# Substitutions in a minibinder directed at a nuclear transport factor 2 family protein

The target, a nuclear transport factor 2 family protein from Betaproteobacteria, has the sequence: MPSPEQVVQAQLDAYNARDLDALLACYAADACMYAYPATLVAQGHAAIRERMRLRFAEPDLHAELRRRVVLGEVVIDDEIVTRNFPEGRGTQAMTMIYRVADGRIIDASVIAGTPVLDER

The starting design, a 70-residue minibinder, has the sequence: DDDDDDEDDAAYRRKVRALLRRFFSAEKAEIIFDEVMRELDAGTPVKLTVNLGEDPEEQVYHIPPRRRRR

The two are predicted to dock like this:
Amino acid sequence: MPSPEQVVQAQLDAYNARDLDALLACYAADACMYAYPATLVAQGHAAIRERMRLRFAEPDLHAELRRRVVLGEVVIDDEIVTRNFPEGRGTQAMTMIYRVADGRIIDASVIAGTPVLDER
Amino acid sequence: DDDDDDEDDAAYRRKVRALLRRFFSAEKAEIIFDEVMRELDAGTPVKLTVNLGEDPEEQVYHIPPRRRRR
């Protein structure tokens, strides 16, 4: 059984590869995604797949992992994510709080920073 | 010995908070501190990796749980 850190790393790799099947394999069937602190934004594989399909359509999408805190079954990833916003391409600080159980992510909460648009 | 734990705990918490404040903004550091202390208080060690993928600048900090009473 993969460690919590291994599961979260596999999720990050799948995200950066835009591999929906590999990404969903990292999540429990009833996993929940939240906007920090507690706003539910997706529950279950179908909702997570649709959310990620939309995100993966962004041509410049890439999450750069800057820092990681591993604490038992919780993994916190501090990322800079390149995004395609309606206003243009930019970067957004994203802190992900993952809880892993039985080799699968059961909860993911995101602390989203203010986007910083690229200079043109 | 149990009375000494309050001073040792405060110093321990201060060190953990200071480490997090080196790498995270004040607001983010406090959120992470709450998660970190919950696990440390439960006896779970914590690992912080910074400068990920920046050889040789990548650093790993191991934070042991509080010393347990005998």
């Amino acid at each position: 059984m993969p460690s919590p850190e291994q599961v979260v790393q596999a999720q990050l790799d799948a995200y950066n590869a835009r591999d929906l099947d590999a990404l969903l394999a990292c999540y429990a069937a009833d996993a929940c995604m939240y906007a920090y602190p507690a706003t539910l934004v997706a529950q279950g594989h179908a909702a997570i797949r649709e959310r990620m399909r939309l995100r993966f359509a962004e041509p410049d999408l890439h999450a750069e992992l800057r820092r990681r805190v591993v604490l038992g079954e919780v993994v916190i990833d501090d990322e800079i994510v390149t995004r395609n916003f309606p206003e243009g391409r930019g970067t957004q600080a994203m802190t992900m709080i993952y809880r892993v159980a039985d080799g699968r992510i059961i909860d993911a909460s995101v602390i989203a920073g203010t986007p910083v648009l690229d200079e043109r | 010995d149990d009375d000494d734990d309050d001073e040792d705990d405060a110093a321990y918490r201060r060190k953990v908070r200071a480490l997090l404040r080196r790498f995270f903004s004040a607001e983010k550091a406090e959120i992470i501190f709450d998660e970190v202390m919950r696990e440390l208080d439960a006896g779970t060690p914590v690992k912080l990796t910074v400068n990920l993928g920046e050889d040789p600048e990548e650093q790993v900090y191991h934070i042991p749980p509080r010393r347990r009473r005998r």

The site lies mostly on the target's β-sheet. The binder's first strand pairs with the target strand from Arg66 to Val70, while its second helix lies across the target's hydrophobic Tyr36, Leu71, Ile76 and Ile111. The target also presents charges at Glu5, Arg67 and Asp78.

All structures and binding effects described here are computed predictions, and none is an experimental finding. Each trial is compared with the reference, the best design so far, which is initially the starting design.

## 1. G53P

The model suggests that G53P lowers affinity for the target. The binder's loop residue Gly53 has no stable target contact, whereas proline rests against target Arg66, and binder Phe23 gains packing with target Arg67. These added contacts do not explain the loss, although proline may restrict this particular loop unfavorably. The reference is unchanged.

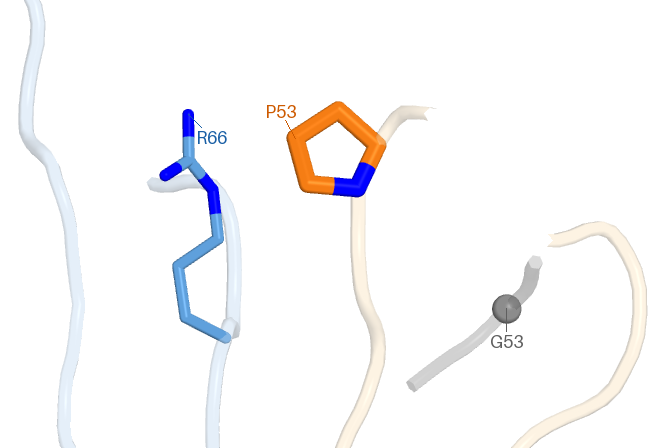
G53P beside target Arg66, with the old binder superposed on the new pose; close-ups show old side chains in gray, new ones in orange and target residues in blue. These views use one predicted model apiece and draw its polar contacts as dashes; a bond that most other predictions lack is treated as absent in the text.

## 2. F24Y, V36F and P45L

Built from the reference, the F24Y, V36F and P45L variant is predicted to be much the weaker binder. The binder's loop residue Phe24 ordinarily lies against target Arg67, Val69 and Asp78, while its helical Val36 and loop residue Pro45 only graze the region around target Leu71. The variant cannot be placed reliably and is discarded. Added bulk may be responsible, but no substitution is isolated.

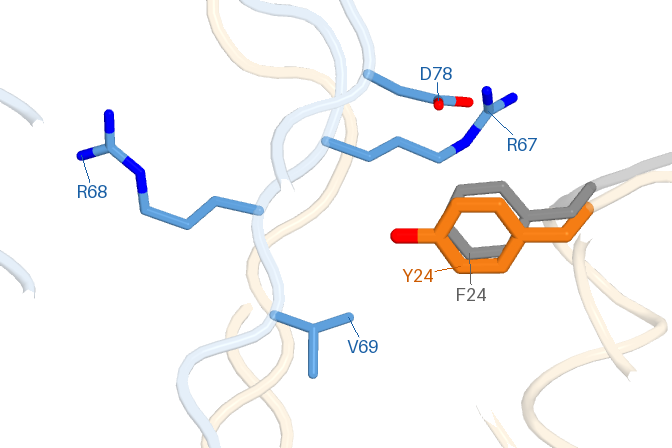
F24Y with target Arg67, Arg68, Val69 and Asp78.

## 3. E35D

For binding to the target, E35D is predicted to be strongly detrimental. Glu35, in the binder's second helix, packs against target Ile76, whereas aspartate merely brushes target Leu71, Ile76 and Ile97. Because the charge is conserved, the loss probably reflects the shorter reach of a side chain with one less methylene group. Glu35 is retained.

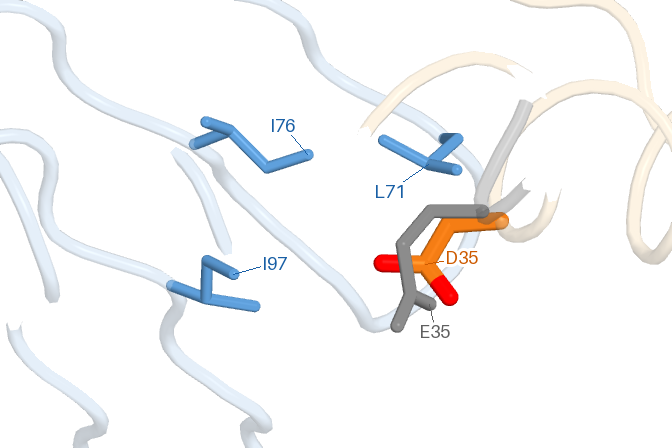
E35D with target Leu71, Ile76 and Ile97.

## 4. K28V, E35Q and V36M

Together, K28V, E35Q and V36M leave modelled affinity lower than before. All lie in the binder's second helix, where Lys28 forms a salt bridge with target Asp78 and a hydrogen bond to target Thr95. Valine can only pack against Thr95. Binder Gln35 shifts from target Ile76 to Leu71, which binder Met36 also engages, and binder Phe23 gains packing with target Arg67. The lost polar bonds may outweigh these gains, and the set is dropped.

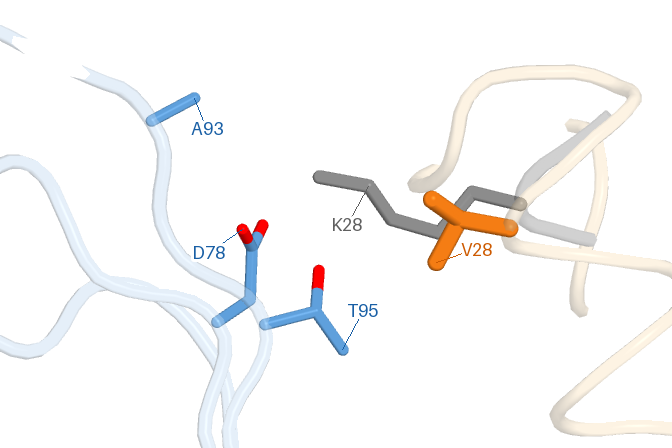
K28V with target Asp78, Ala93 and Thr95.

## 5. F24S, R38D and P45N

The variant carrying F24S, R38D and P45N is expected to bind far more weakly than the reference. Reversing the charge of the binder's helical Arg38 could in principle relieve repulsion from target Arg99, but serine removes the ring that covers target Arg67, Val69 and Asp78. No dependable complex emerges, and neither effect can be separated from that of binder Asn45. The reference stands.

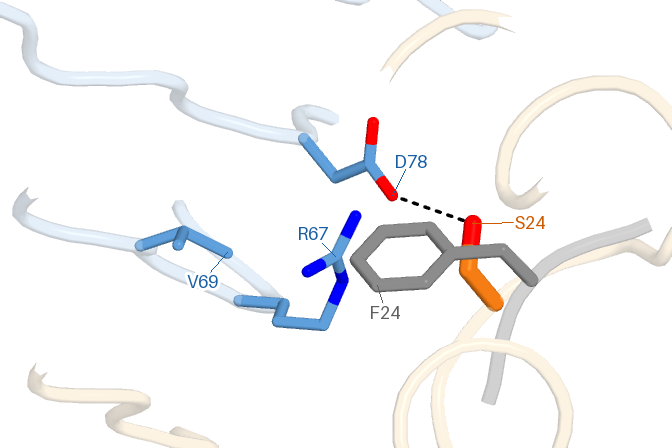
F24S with target Arg67, Val69 and Asp78.

## 6. F24L, K47V and T49N

The combination of F24L, K47V and T49N is highly detrimental to predicted binding. In the reference, binder Lys47 and Thr49 form backbone hydrogen bonds with target Val70 and Arg68, respectively, and the lysine also pairs with target Glu5. Valine cannot supply that charge, asparagine favors strands less than threonine, and leucine lacks an aromatic face. Any of these could explain the uncertain binding mode, and none is kept.

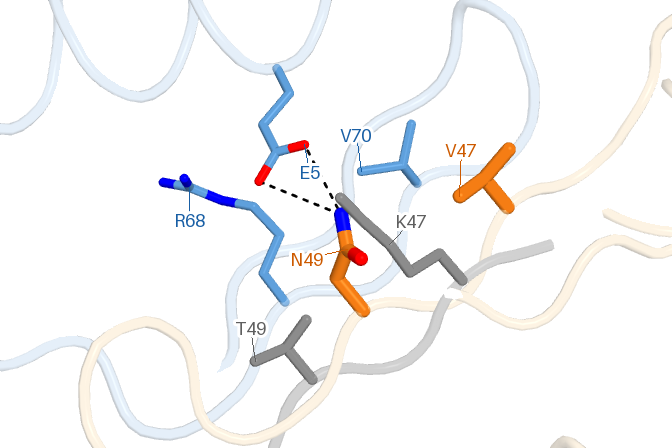
K47V and T49N with target Glu5, Arg68 and Val70.

## 7. E35A, L48R and L52A

According to the model, E35A, L48R and L52A leave affinity far lower. The alanines shorten binder Glu35, which meets target Ile76, and the loop residue Leu52, which lies along target Leu65, Arg66 and Arg67. Arginine at binder strand position 48 adds positive charge near an arginine-rich target segment. Lost packing and repulsion are both plausible, but no reliable complex is available to distinguish them. The variant is set aside.

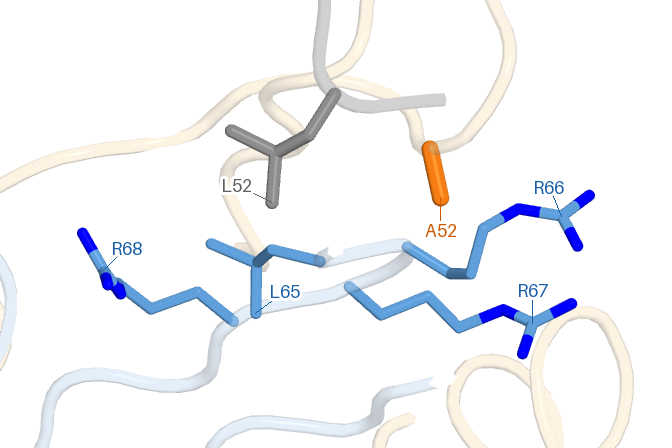
L52A superposed on the earlier pose, with target Leu65, Arg66, Arg67 and Arg68.

## 8. F23Y, F24V and E35A

Introducing F23Y, F24V and E35A into the reference gives a much weaker predicted binder. Phe23, in the binder's first helix, bonds to target Arg67 through its backbone, as tyrosine could also do. The other substitutions shrink side chains that cover target Val69 and Ile76, making them likelier, though unproven, causes. The variant's placement is unresolved, and the reference is retained.

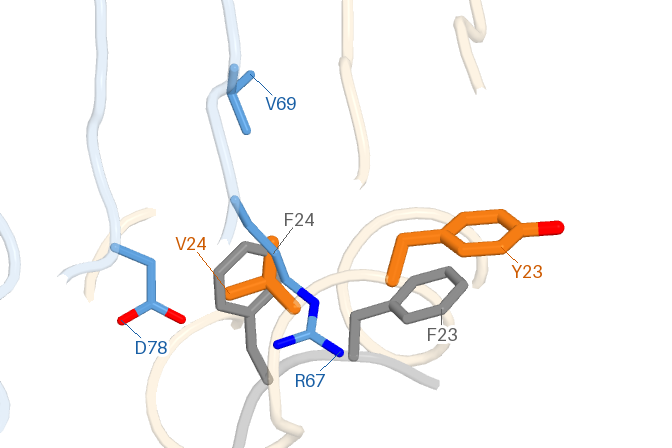
F24V and F23Y with target Arg67, Val69 and Asp78.

## 9. I31M

As far as computed binding goes, I31M is markedly detrimental. At this position in the binder's second helix, both side chains contact target Tyr36 and Ile111, so the contacts offer no explanation. Flexible methionine may fit less snugly than branched isoleucine, which stays in place.

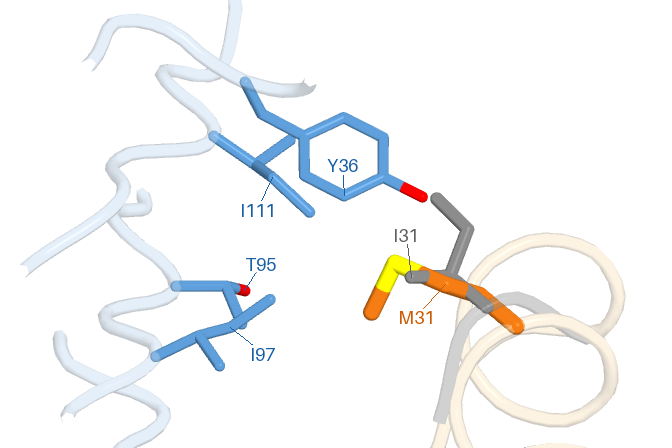
I31M with target Tyr36, Thr95, Ile97 and Ile111.

## 10. F24Q

The model indicates that F24Q sharply reduces affinity. A flexible polar amide replaces the binder ring that rests on target Arg67, Val69 and Asp78, and no trustworthy complex results. This trial isolates position 24 and agrees with the mixed variants containing tyrosine, serine, leucine or valine there. The patch appears to prefer a nonpolar aromatic ring, and Phe24 is kept.

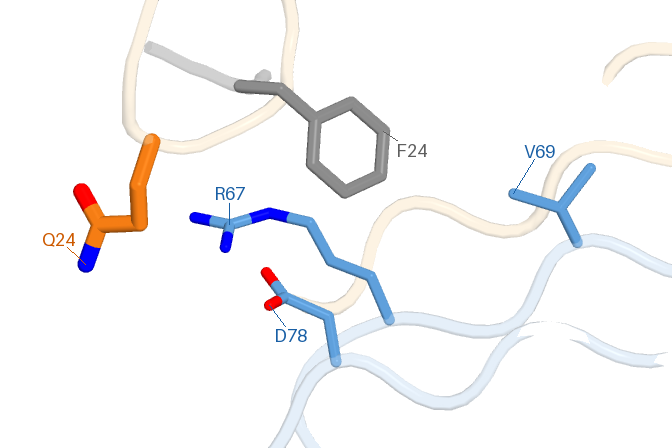
F24Q superposed on the earlier pose, with target Arg67, Val69 and Asp78.

## 11. L52D

Built from the reference, the L52D variant is predicted to be the stronger binder. This binder loop position gives up packing against target Leu65, Arg66 and Arg67, along with a backbone hydrogen bond to Arg66, and instead forms a salt bridge with Arg67. Binder Phe23 also gains packing against that arginine. Charge complementarity seems to suit this basic segment better than hydrophobic contact. The variant becomes the reference.

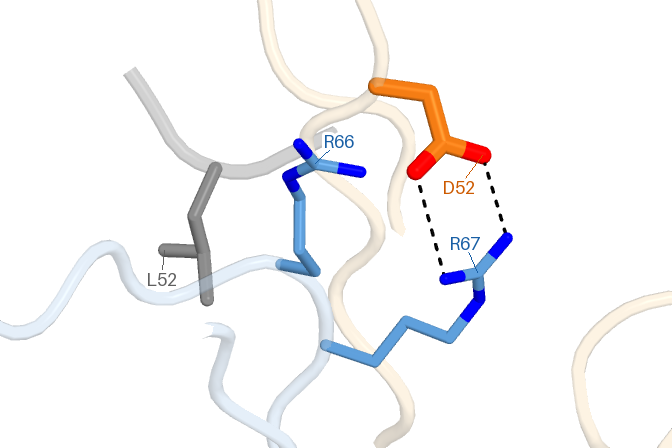
L52D with target Arg66 and Arg67, the old binder superposed on the new pose.

## 12. V36I

For target binding, V36I is computed to be detrimental. The binder's helical Val36 only skims target Val69 and Leu71, whereas isoleucine packs against Leu71 and Ile76. Binder Glu35 gains target Tyr36 and Ile97, binder Glu39 moves from target Leu71 to Val74, and binder Lys47 loses its packing with target Val70. The extra bulk may therefore disturb the surrounding fit, and Val36 remains.

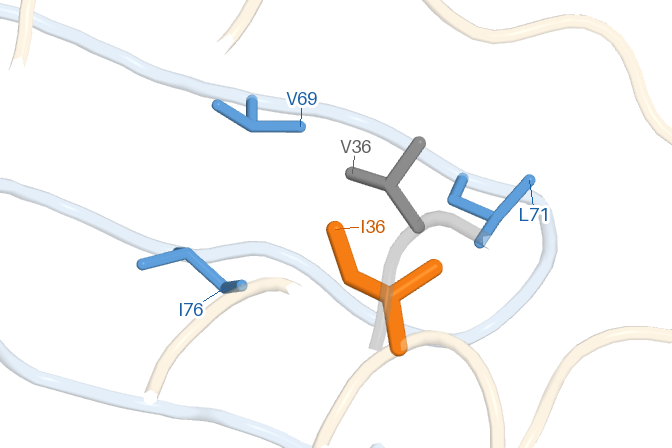
V36I with target Val69, Leu71 and Ile76.

## 13. L48S

L48S leaves predicted affinity far below that of the reference. Binder Leu48 makes only marginal contact with target Arg68 and Val69, yet the serine variant has no well-defined binding mode. Direct contacts hardly account for this; the leucine may instead hold its strand against the binder's core. The substitution is rejected.

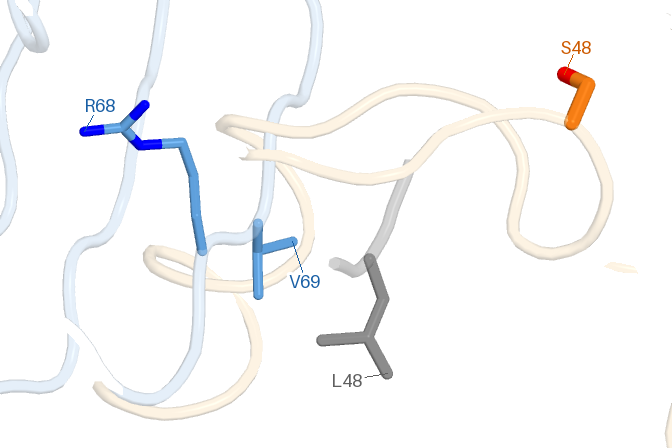
L48S superposed on the earlier pose, with target Arg68 and Val69.

## 14. T44Q

The T44Q variant is expected to bind about as well as the reference. The binder's loop residue Thr44 lightly touches target Leu71 and Gly72, and glutamine makes no persistent contact, consistent with a peripheral position. New hydrogen bonds link binder Glu39 to the backbone of target Gly72, and the backbones of binder Asn51 and Asp52 to target Arg66, without evident benefit. The reference keeps Thr44.

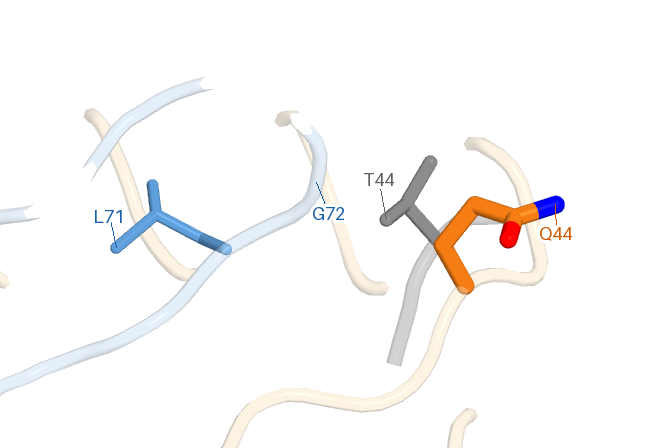
T44Q with target Leu71 and Gly72.

## 15. D8G, K47R and G53P

Taken together, D8G, K47R and G53P are beneficial to predicted binding. Position 8, in the binder's first helix, has no stable target contact before or after. Binder Arg47 preserves the salt bridge to target Glu5 and both the backbone bond and packing with target Val70, while binder Pro53 adds packing against target Arg66. Proline alone is unfavorable in trial 1, so either the neighboring Asp52 alters its effect or the other substitutions compensate. All three enter the new reference.

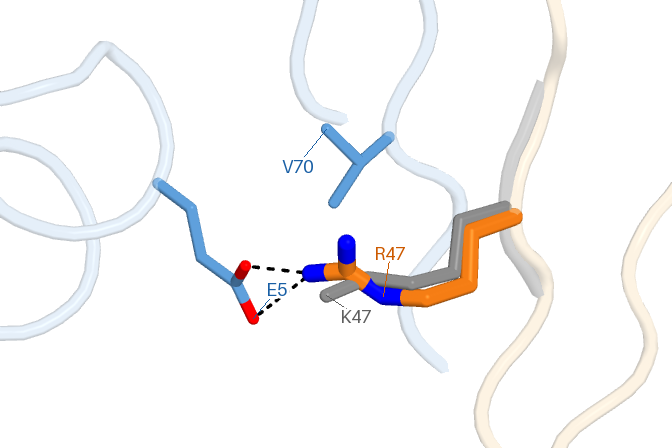
K47R with target Glu5 and Val70.

## 16. L48D

The model suggests that L48D greatly lowers affinity. In the current reference, binder Leu48 lies against target Arg67. Although aspartate might pair with that arginine, the variant cannot be positioned with confidence. As with serine and arginine here, loss of hydrophobic support for the strand is a reasonable inference. Leu48 is retained.

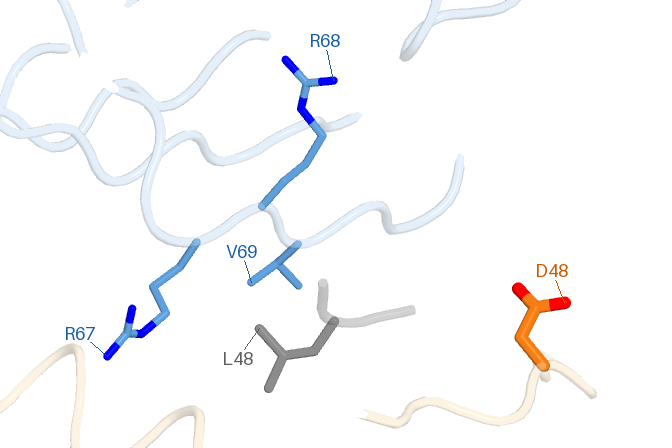
L48D superposed on the earlier pose, with target Arg67, Arg68 and Val69.

## 17. A26P, D41S and E58Q

The variant with A26P, D41S and E58Q is modelled as much the weaker binder. None of these positions steadily contacts the target in either design. Nevertheless, binder Asp52 loses its salt bridge to target Arg67 and binder Glu39 leaves target Leu71, while binder Leu40 and Asn51 gain packing with target Leu71 and Arg66, respectively. The effect appears indirect, perhaps through proline or serine altering the binder's second helix. The reference is unchanged.

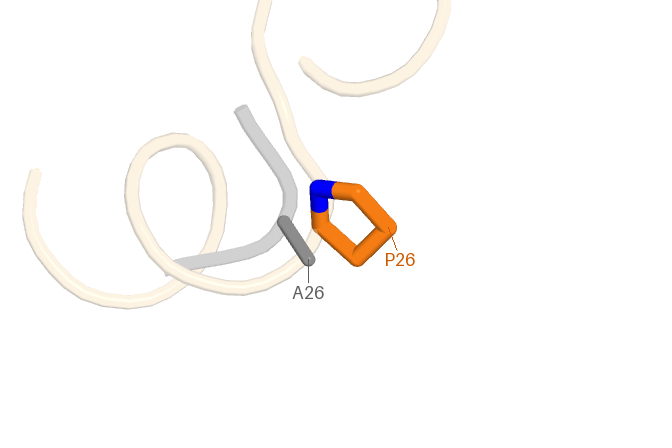
A26P, with no target residue near enough to be drawn.

## 18. A26E, R47K and L48V

As far as predicted binding goes, A26E, R47K and L48V are jointly very detrimental. Binder Glu26, like the alanine before it, has no stable target contact, and Lys47 keeps the interactions with target Glu5 and Val70. Binder Val48 meets target Val69 instead of Arg67, and binder Asn51 gains packing with target Arg66. Valine may fill leucine's space poorly, but the other substitutions could also contribute. None is carried forward.

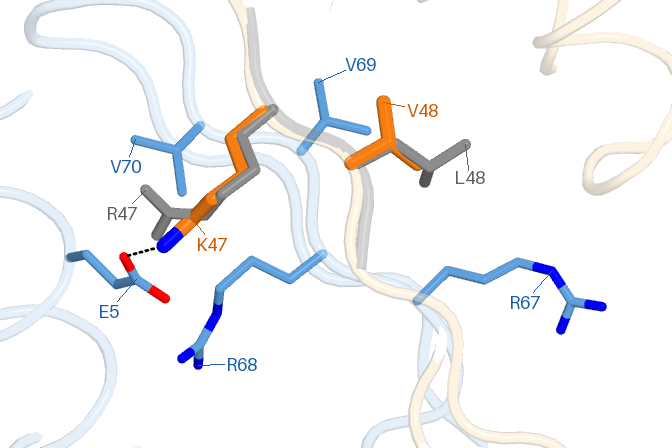
R47K and L48V with target Glu5, Arg67, Arg68, Val69 and Val70.

## The resulting design and the preferences of the site

The best design overall comes from trial 15. It carries D8G, K47R, L52D and G53P, has a confidently modelled interface, and is predicted to bind better than the starting design.

Its sequence is: DDDDDDEGDAAYRRKVRALLRRFFSAEKAEIIFDEVMRELDAGTPVRLTVNDPEDPEEQVYHIPPRRRRR

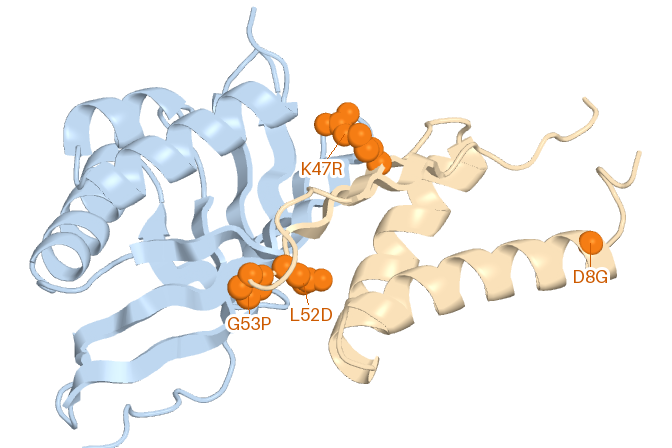
The final complex, with the target in pale blue, the binder in pale orange and side chains that differ from the start as orange spheres.

The predictions favor a binder strand whose positions 47, 49 and 51 pair with the backbone of target Val70, Arg68 and Arg66. Complementary charges flank this pairing: a basic side chain at binder position 47 for target Glu5, and aspartate at 52 for target Arg67. Across the sheet, the favored binder keeps Phe23 and Phe24 against target Arg67, Lys28 opposite target Asp78, branched Ile31 against target Tyr36 and Ile111, and Ile32 and the long Glu35 on target Ile76. Binder position 48 appears to need leucine's hydrophobic bulk, while Pro53 is supported only in combination.

The predictions disfavor replacing the binder's Phe24 ring, making position 48 polar, shortening Glu35, exchanging Ile31 for methionine or enlarging Val36. They reward matched charges at the ends of the paired strand, provided that the close hydrophobic fit across the sheet is preserved.